Client: The target is a PemK-like protein from Schleiferilactobacillus harbinensis: METGDLCLFYVPYPEDSSGDGKTRPVAVLALSDGEHVLLYTVTTKYENKSATIKKQYAPIKQWQQAGLDHPSWIDVRGVLRVPRKLLEQRRVLWVGRLTAEDMTIWADYIRRRGKRA

The starting nanobody is: QVQLVESGGGSVQAGGSLRLSCAASGSSISSYAMAWFRQAPGKGREGVAVISSSAYYADAVKGRFTISQDNAKNTLYLQMNSLKPEDTAMYYCAANVLFIPVDGRFIPLEVDYWGQGTQVTVSS

Here is the predicted structure of the unmutated complex.
């Protein structure tokens, strides 16, 4: 998994030990330690968000080329830090890859609106 | 807290060499992804090289610049060879760097510690 890859990742609901959760697309940002990645939530749920919340949603302009079925956004505040090996061991499904233009948009949104790690 | 102090900048003719140093204090640089960035007049700050377990370079400097570190001296280096006028910039040391590599460049997302910068001027 490299920076800009999109995959499906099972995210358990918080505070629920029953194992319930949701599989959702995530955008991968590889950390320079070679051992961890950041996973940014990708969503189609945009229209009902406030104007303030929409400012943290980076558009994926070439979502079809990236392998997504619907117009999608990256939530730059919806981030998880996980071991790289976890992605490999969980048999995560590879969806596709962001274009260079969309990676630039994503970087701009992280810098302006992102959650500090 | 980490403090970073760059040195080794100056003026040089095209084709020349310079070696930049970044002395760190407060914490061991072996714990971080360390980097050099640069900013030319009227332009944004851009990534030059990153080192952690291995080194990574922007396309514009690949083959000419070498990033290295001496953990015993807690010092980061940038050896700059075959300098060109377009290398003229303020050069900054950075510690604990998060970035996105795009089209042979680095876009910094988060940098915990910056140095004050050292000026490199390359004349033709």
């Amino acid at each position: 998994m490299e920076t800009g890859d999109l995959c499906l990742f099972y995210v358990p609901y918080p505070e629920d030990s029953s194992g319930d959760g949701k599989t959702r697309p995530v955008a991968v940002l590889a950390l320079s330690d070679g051992e961890h990645v950041l996973l940014y939530t990708v969503t189609t749920k945009y229209e009902n968000k406030s104007a303030t919340i929409k400012k943290q949603y980076a558009p994926i302009k070439q979502w079809q080329q990236a392998g997504l079925d619907h117009p999608s956004w990256i939530d730059v505040r919806g981030v998880l830090r996980v071991p790289r090996k976890l992605l490999e061991q969980r048999r995560v499904l590879w969806v596709g890859r962001l274009t260079a233009e969309d990676m630039t948009i994503w970087a701009d949104y992280i810098r302006r609106r992102g959650k500090r790690a | 807290q980490v403090q970073l102090v760059e040195s080794g900048g100056g003026s040089v003719q095209a084709g020349g060499s310079l070696r930049l140093s970044c002395a760190a204090s407060g914490s061991s640089i072996s714990s971080y992804a360390m980097a050099w960035f640069r900013q030319a007049p009227g332009k944004g700050r851009e990534g030059v090289a990153v080192i952690s377990s291995s080194a990574y370079y922007a396309d514009a400097v690949k083959g000419r610049f070498t990033i290295s570190q001496d953990n015993a001296k807690n010092t980061l280096y940038l050896q700059m060879n075959s300098l060109k006028p377009e290398d003229t910039a303020m050069y900054y040391c950075a510690a604990n760097v998060l970035f996105i590599p795009v089209d042979g460049r680095f876009i910094p997302l988060e940098v915990d510690y910056w140095g004050q910068g050292t000026q490199v001027t390359v004349s033709s």

Consultant: All structures and outcomes here are computed, with each effect reflecting how a model rates the interface rather than any measurement.

Client: Numbering sequentially along each chain, what does Pro101→Glu + Pro108→Val do in the nanobody's CDR3? Pro101 rests against target Thr3, and Pro108 grazes target Arg111.

Consultant: The variant is a better predicted binder and becomes the baseline. Glu101 just brushes target Met103, while Val108 still grazes Arg111. Nanobody Ser52 loses its hydrogen bond to the target's Ser32 backbone, and nanobody Ile100 leaves target Trp106. The contacts don't explain the gain. Removing two rigid prolines may let the loop settle, but neither replacement can be credited alone.

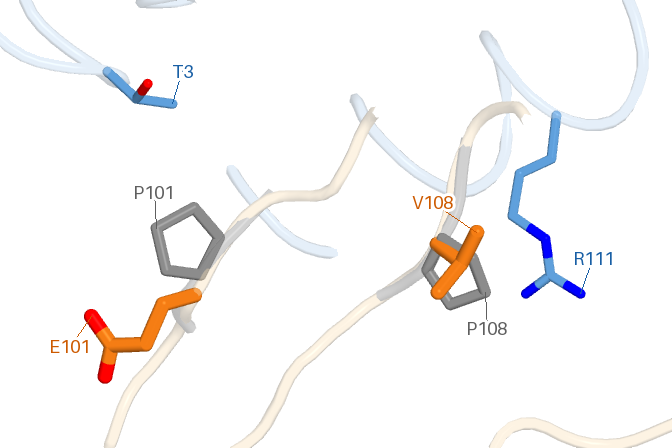
Pro101→Glu + Pro108→Val near target Thr3 and Arg111, with old side chains gray, new ones orange and target residues blue. Throughout, dashed lines are the polar contacts of just the one model drawn; the description keeps to bonds found in a majority of the models.

Client: What about Leu98→Lys? This CDR3 leucine lies against target Leu29.

Consultant: Expect a much weaker binder. The model finds no reliable placement for the nanobody, probably because a charged amine makes a poor partner for a hydrophobic leucine.

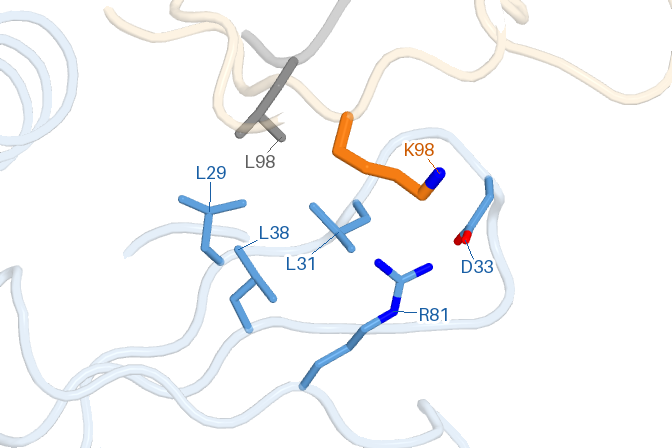
Leu98→Lys with target Leu29, Leu31 and Leu38.

Client: And Ile100→Thr? In CDR3, Ile100 nestles among target Thr3, Leu29, Met103 and Ala107.

Consultant: That gives a far poorer predicted binder, with no dependable docking. Threonine keeps the branched shape but is smaller and carries a hydroxyl, so it likely covers this mostly nonpolar patch badly.

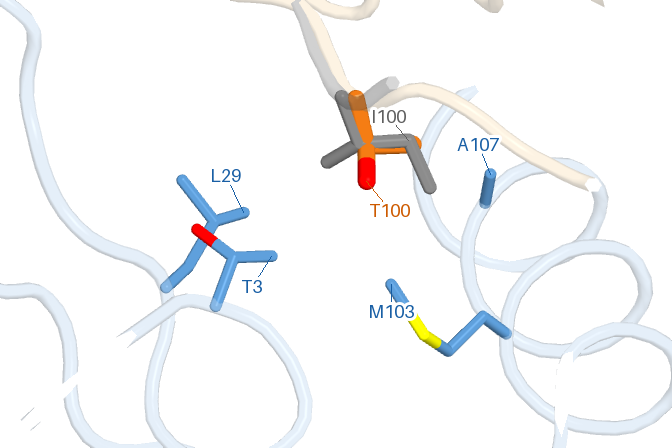
Ile100→Thr, overlaid on the baseline pose, with target Thr3, Leu29, Met103 and Ala107.

Client: How does Asp103→Gln fare? The CDR3 aspartate only skims target Ala100.

Consultant: It is expected to be a stronger binder, so Gln103 joins the baseline. Glutamine sits snugly against Ala100. Its extra methylene and lack of charge plausibly suit a neighbor that offers only a methyl group.

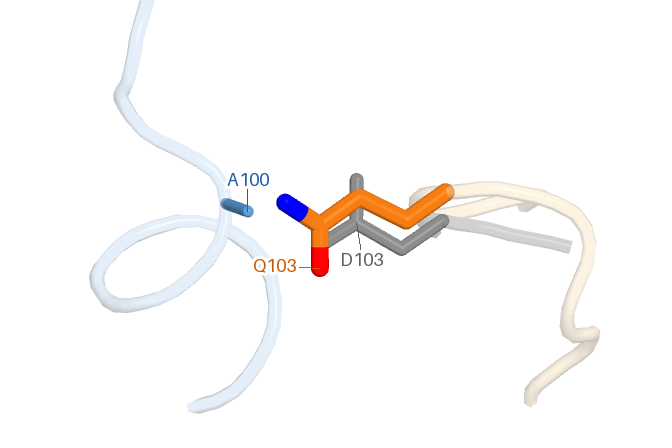
Asp103→Gln beside target Ala100.

Client: Next is Glu110→Tyr + Asp112→Glu. Both original CDR3 residues form salt bridges with target Arg116, and Glu110 also leans on it.

Consultant: This pair makes a much poorer predicted binder. Tyr110 still leans on Arg116, but Glu112 holds no steady contact, so both salt bridges vanish. Nanobody Val108 gains a backbone hydrogen bond to target Arg111. Lost charge pairing is the likely cost, though the two replacements can't be separated.

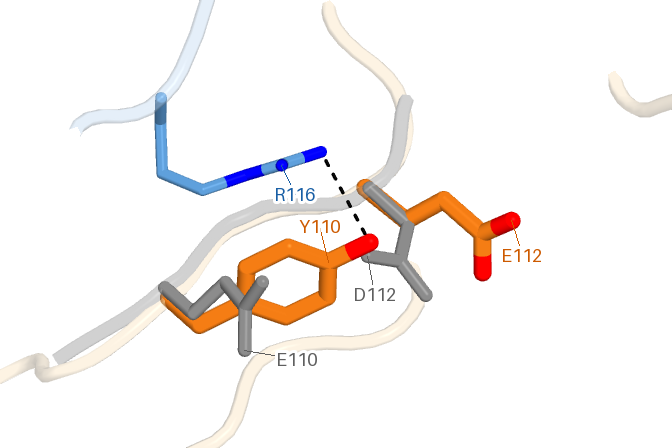
Glu110→Tyr + Asp112→Glu with target Arg116.

Client: What happens with Val108→Lys, where the CDR3 valine makes glancing contact with target Arg111?

Consultant: The variant is expected to be a far weaker binder, and its position on the target becomes uncertain. So light a contact doesn't explain that, although a new positive charge near arginine could be repulsive.

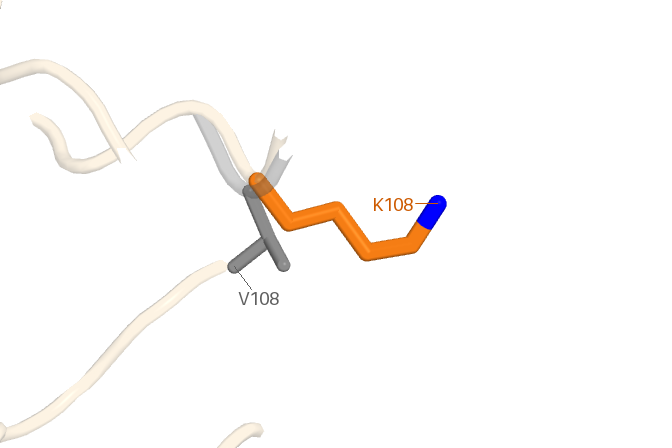
Val108→Lys on the nanobody.

Client: Consider Ile100→Trp + Leu109→Glu. Ile100 meets target Thr3, Leu29, Met103 and Ala107, while Leu109, also in CDR3, presses on target Ala107, Ile110 and Arg111.

Consultant: Together they yield a much poorer predicted binder that has no trustworthy pose. Tryptophan may be too bulky, and glutamate brings charge to a largely hydrophobic helix face. Either could be responsible.

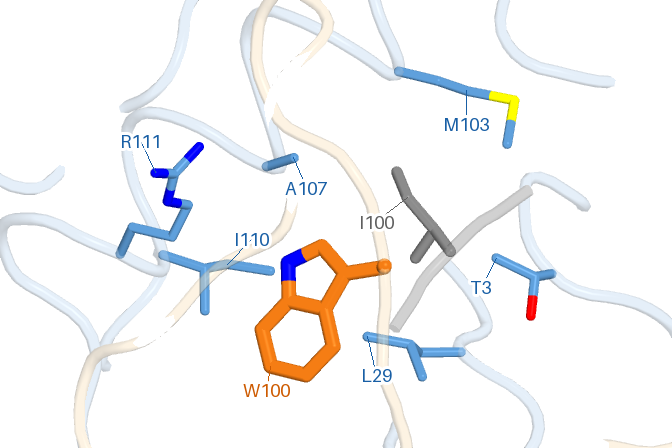
Ile100→Trp, overlaid on the baseline pose, with target Thr3, Leu29, Met103, Ala107, Ile110 and Arg111.

Client: And Leu98→Phe? In the current baseline, this leucine lightly touches target Leu29 and Leu31.

Consultant: A far weaker binder is expected, and the model cannot place it with confidence. Taken with the lysine result, this suggests that shape matters as well as hydrophobicity, since a broad, rigid ring may not fit where leucine does.

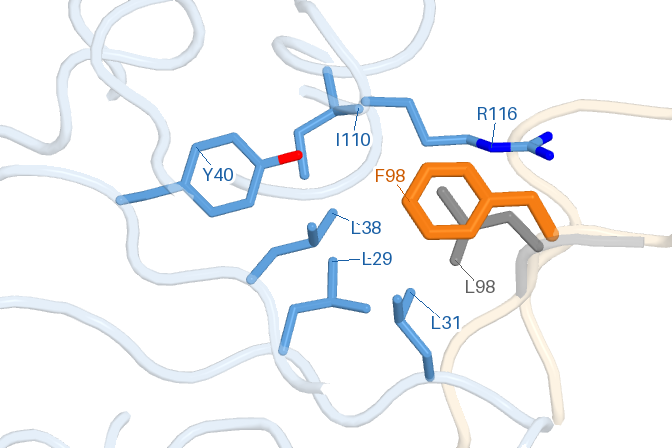
Leu98→Phe with target Leu29, Leu31, Leu38 and Tyr40.

Client: In CDR1, what of Ser31→His + Tyr32→Met? Both original residues brush target Ser32, and Ser31 also brushes target Asp33.

Consultant: The variant is about as good a predicted binder as the baseline, which stays unchanged. His31 and Met32 make the same faint contacts, suggesting that this edge of the interface contributes little.

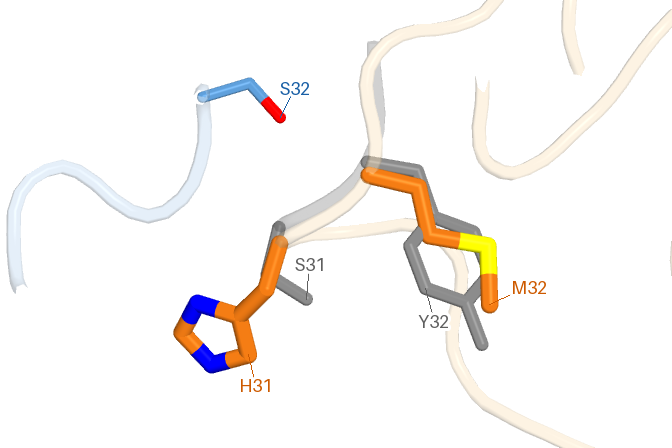
Ser31→His + Tyr32→Met near target Ser32.

Client: Back in CDR3, take Glu101→Tyr + Leu109→Phe. Glu101 skims target Met103, and Leu109 sits on target Ala107, Ile110 and Arg111.

Consultant: It is a far poorer predicted binder, lacking any convincing arrangement on the target. The rings might crowd the interface, but this variant alone can't show which one matters.

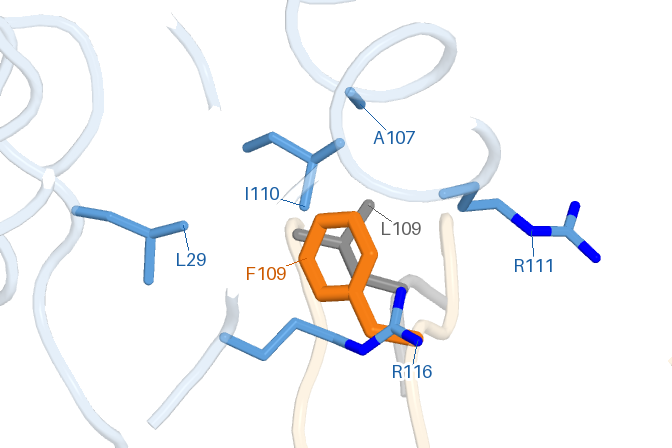
Leu109→Phe with target Ala107, Ile110 and Arg111.

Client: How about Leu109→Ile, against those same three target residues?

Consultant: This is expected to be a much weaker binder. Ile109 keeps all three contacts and nanobody Val108 gains a backbone hydrogen bond to target Arg111, but nanobody Ile100 loses target Met103. Those changes hardly account for so large a drop. Branching closer to the backbone may shift the loop.

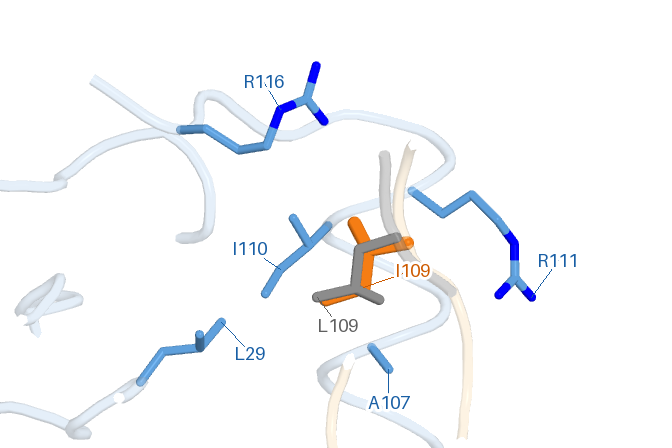
Leu109→Ile with target Ala107, Ile110 and Arg111.

Client: And Leu109→Phe alone, again starting from leucine's contacts with target Ala107, Ile110 and Arg111?

Consultant: The result is a much poorer predicted binder with no reliable pose. Phenylalanine here is therefore damaging even without Tyr101. Since isoleucine also does badly, the site appears to need leucine's particular shape.

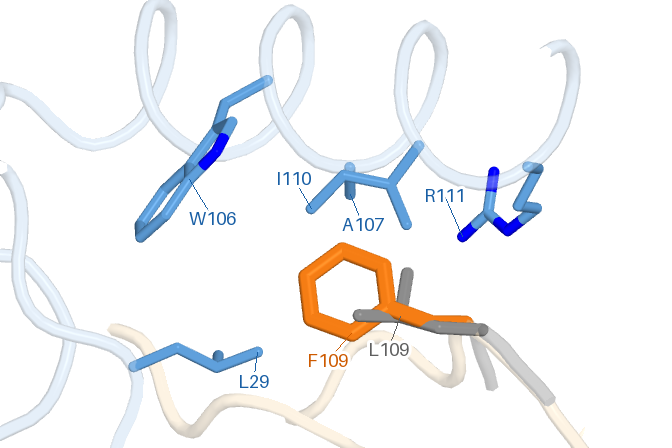
Leu109→Phe with target Trp106, Ala107, Ile110 and Arg111.

Client: What does Ile100→Gln do, given isoleucine's contacts with target Thr3, Leu29, Met103 and Ala107?

Consultant: It is expected to be a far weaker binder, and the model settles on no clear docking. As with threonine, a polar group probably gives up water here without finding good hydrogen-bonding partners.

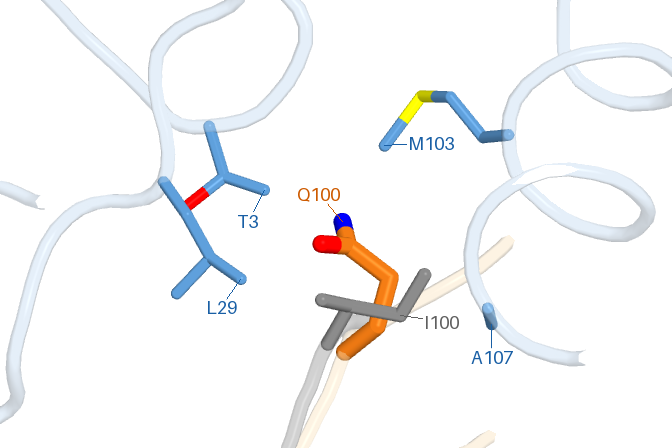
Ile100→Gln, overlaid on the baseline pose, with target Thr3, Leu29, Met103 and Ala107.

Client: And Ile100→Met, where isoleucine touches those same four target residues?

Consultant: That one is a better predicted binder and becomes the baseline. Met100 keeps target Thr3, Met103 and Ala107, and trades Leu29 for Trp106. Methionine resembles glutamine in length but is nonpolar, so flexible, hydrophobic reach is the likely advantage.

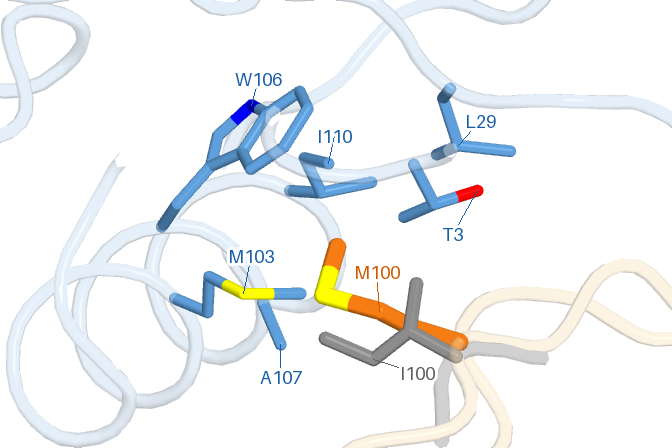
Ile100→Met with target Thr3, Leu29, Met103, Trp106 and Ala107.

Client: With Met100 in place, what about Val108→Lys? The valine still grazes target Arg111.

Consultant: It is a much poorer predicted binder. This time Lys108 makes a backbone hydrogen bond to Arg111, which doesn't explain the loss. Repulsion between positive side chains would fit both lysine variants at this position.

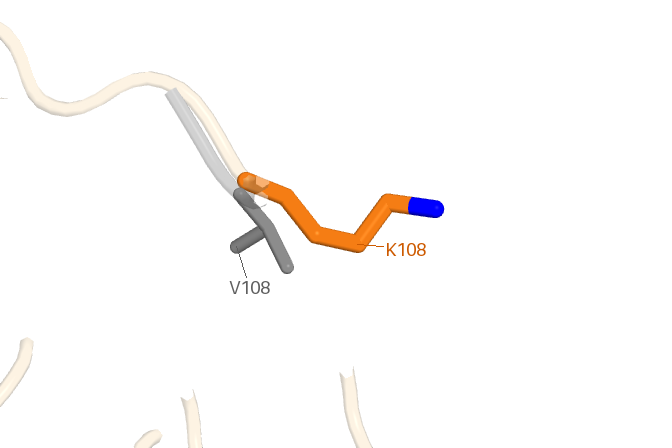
Val108→Lys in the nanobody carrying Met100.

Client: Which design comes out best overall?

Consultant: The one carrying Ile100→Met + Pro101→Glu + Asp103→Gln + Pro108→Val. It is a far better predicted binder than the starting nanobody, with a confidently modelled interface: QVQLVESGGGSVQAGGSLRLSCAASGSSISSYAMAWFRQAPGKGREGVAVISSSAYYADAVKGRFTISQDNAKNTLYLQMNSLKPEDTAMYYCAANVLFMEVQGRFIVLEVDYWGQGTQVTVSS

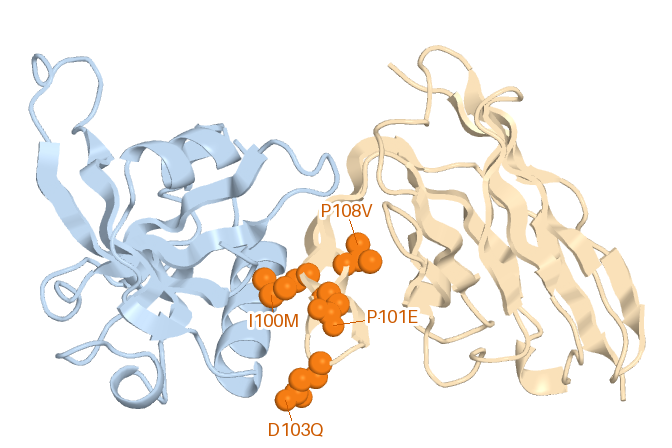
The final complex, with the target pale blue, the nanobody pale orange and side chains that differ from the start as orange spheres.

Client: So what does this target want from a binder?

Consultant: The predictions favor a CDR3 that lays well-fitted hydrophobic side chains along the target helix from Ala100 to Arg111. On the nanobody, that means flexible Met100 against target Thr3, Met103, Trp106 and Ala107, and Leu109 against target Ala107, Ile110 and Arg111. Leu98 covers target Leu38. Nanobody Val102 and Ile107 also line the helix, though no variant tests them.

Around that core, they favor neutral Gln103 beside target Ala100, the Glu101 and Val108 pair over prolines, and acidic Glu110 and Asp112 facing target Arg116.

In the nanobody, they disfavor polar residues at 100, lysine or phenylalanine at 98, isoleucine or phenylalanine at 109, lysine at 108, and giving up the charge pairing with target Arg116.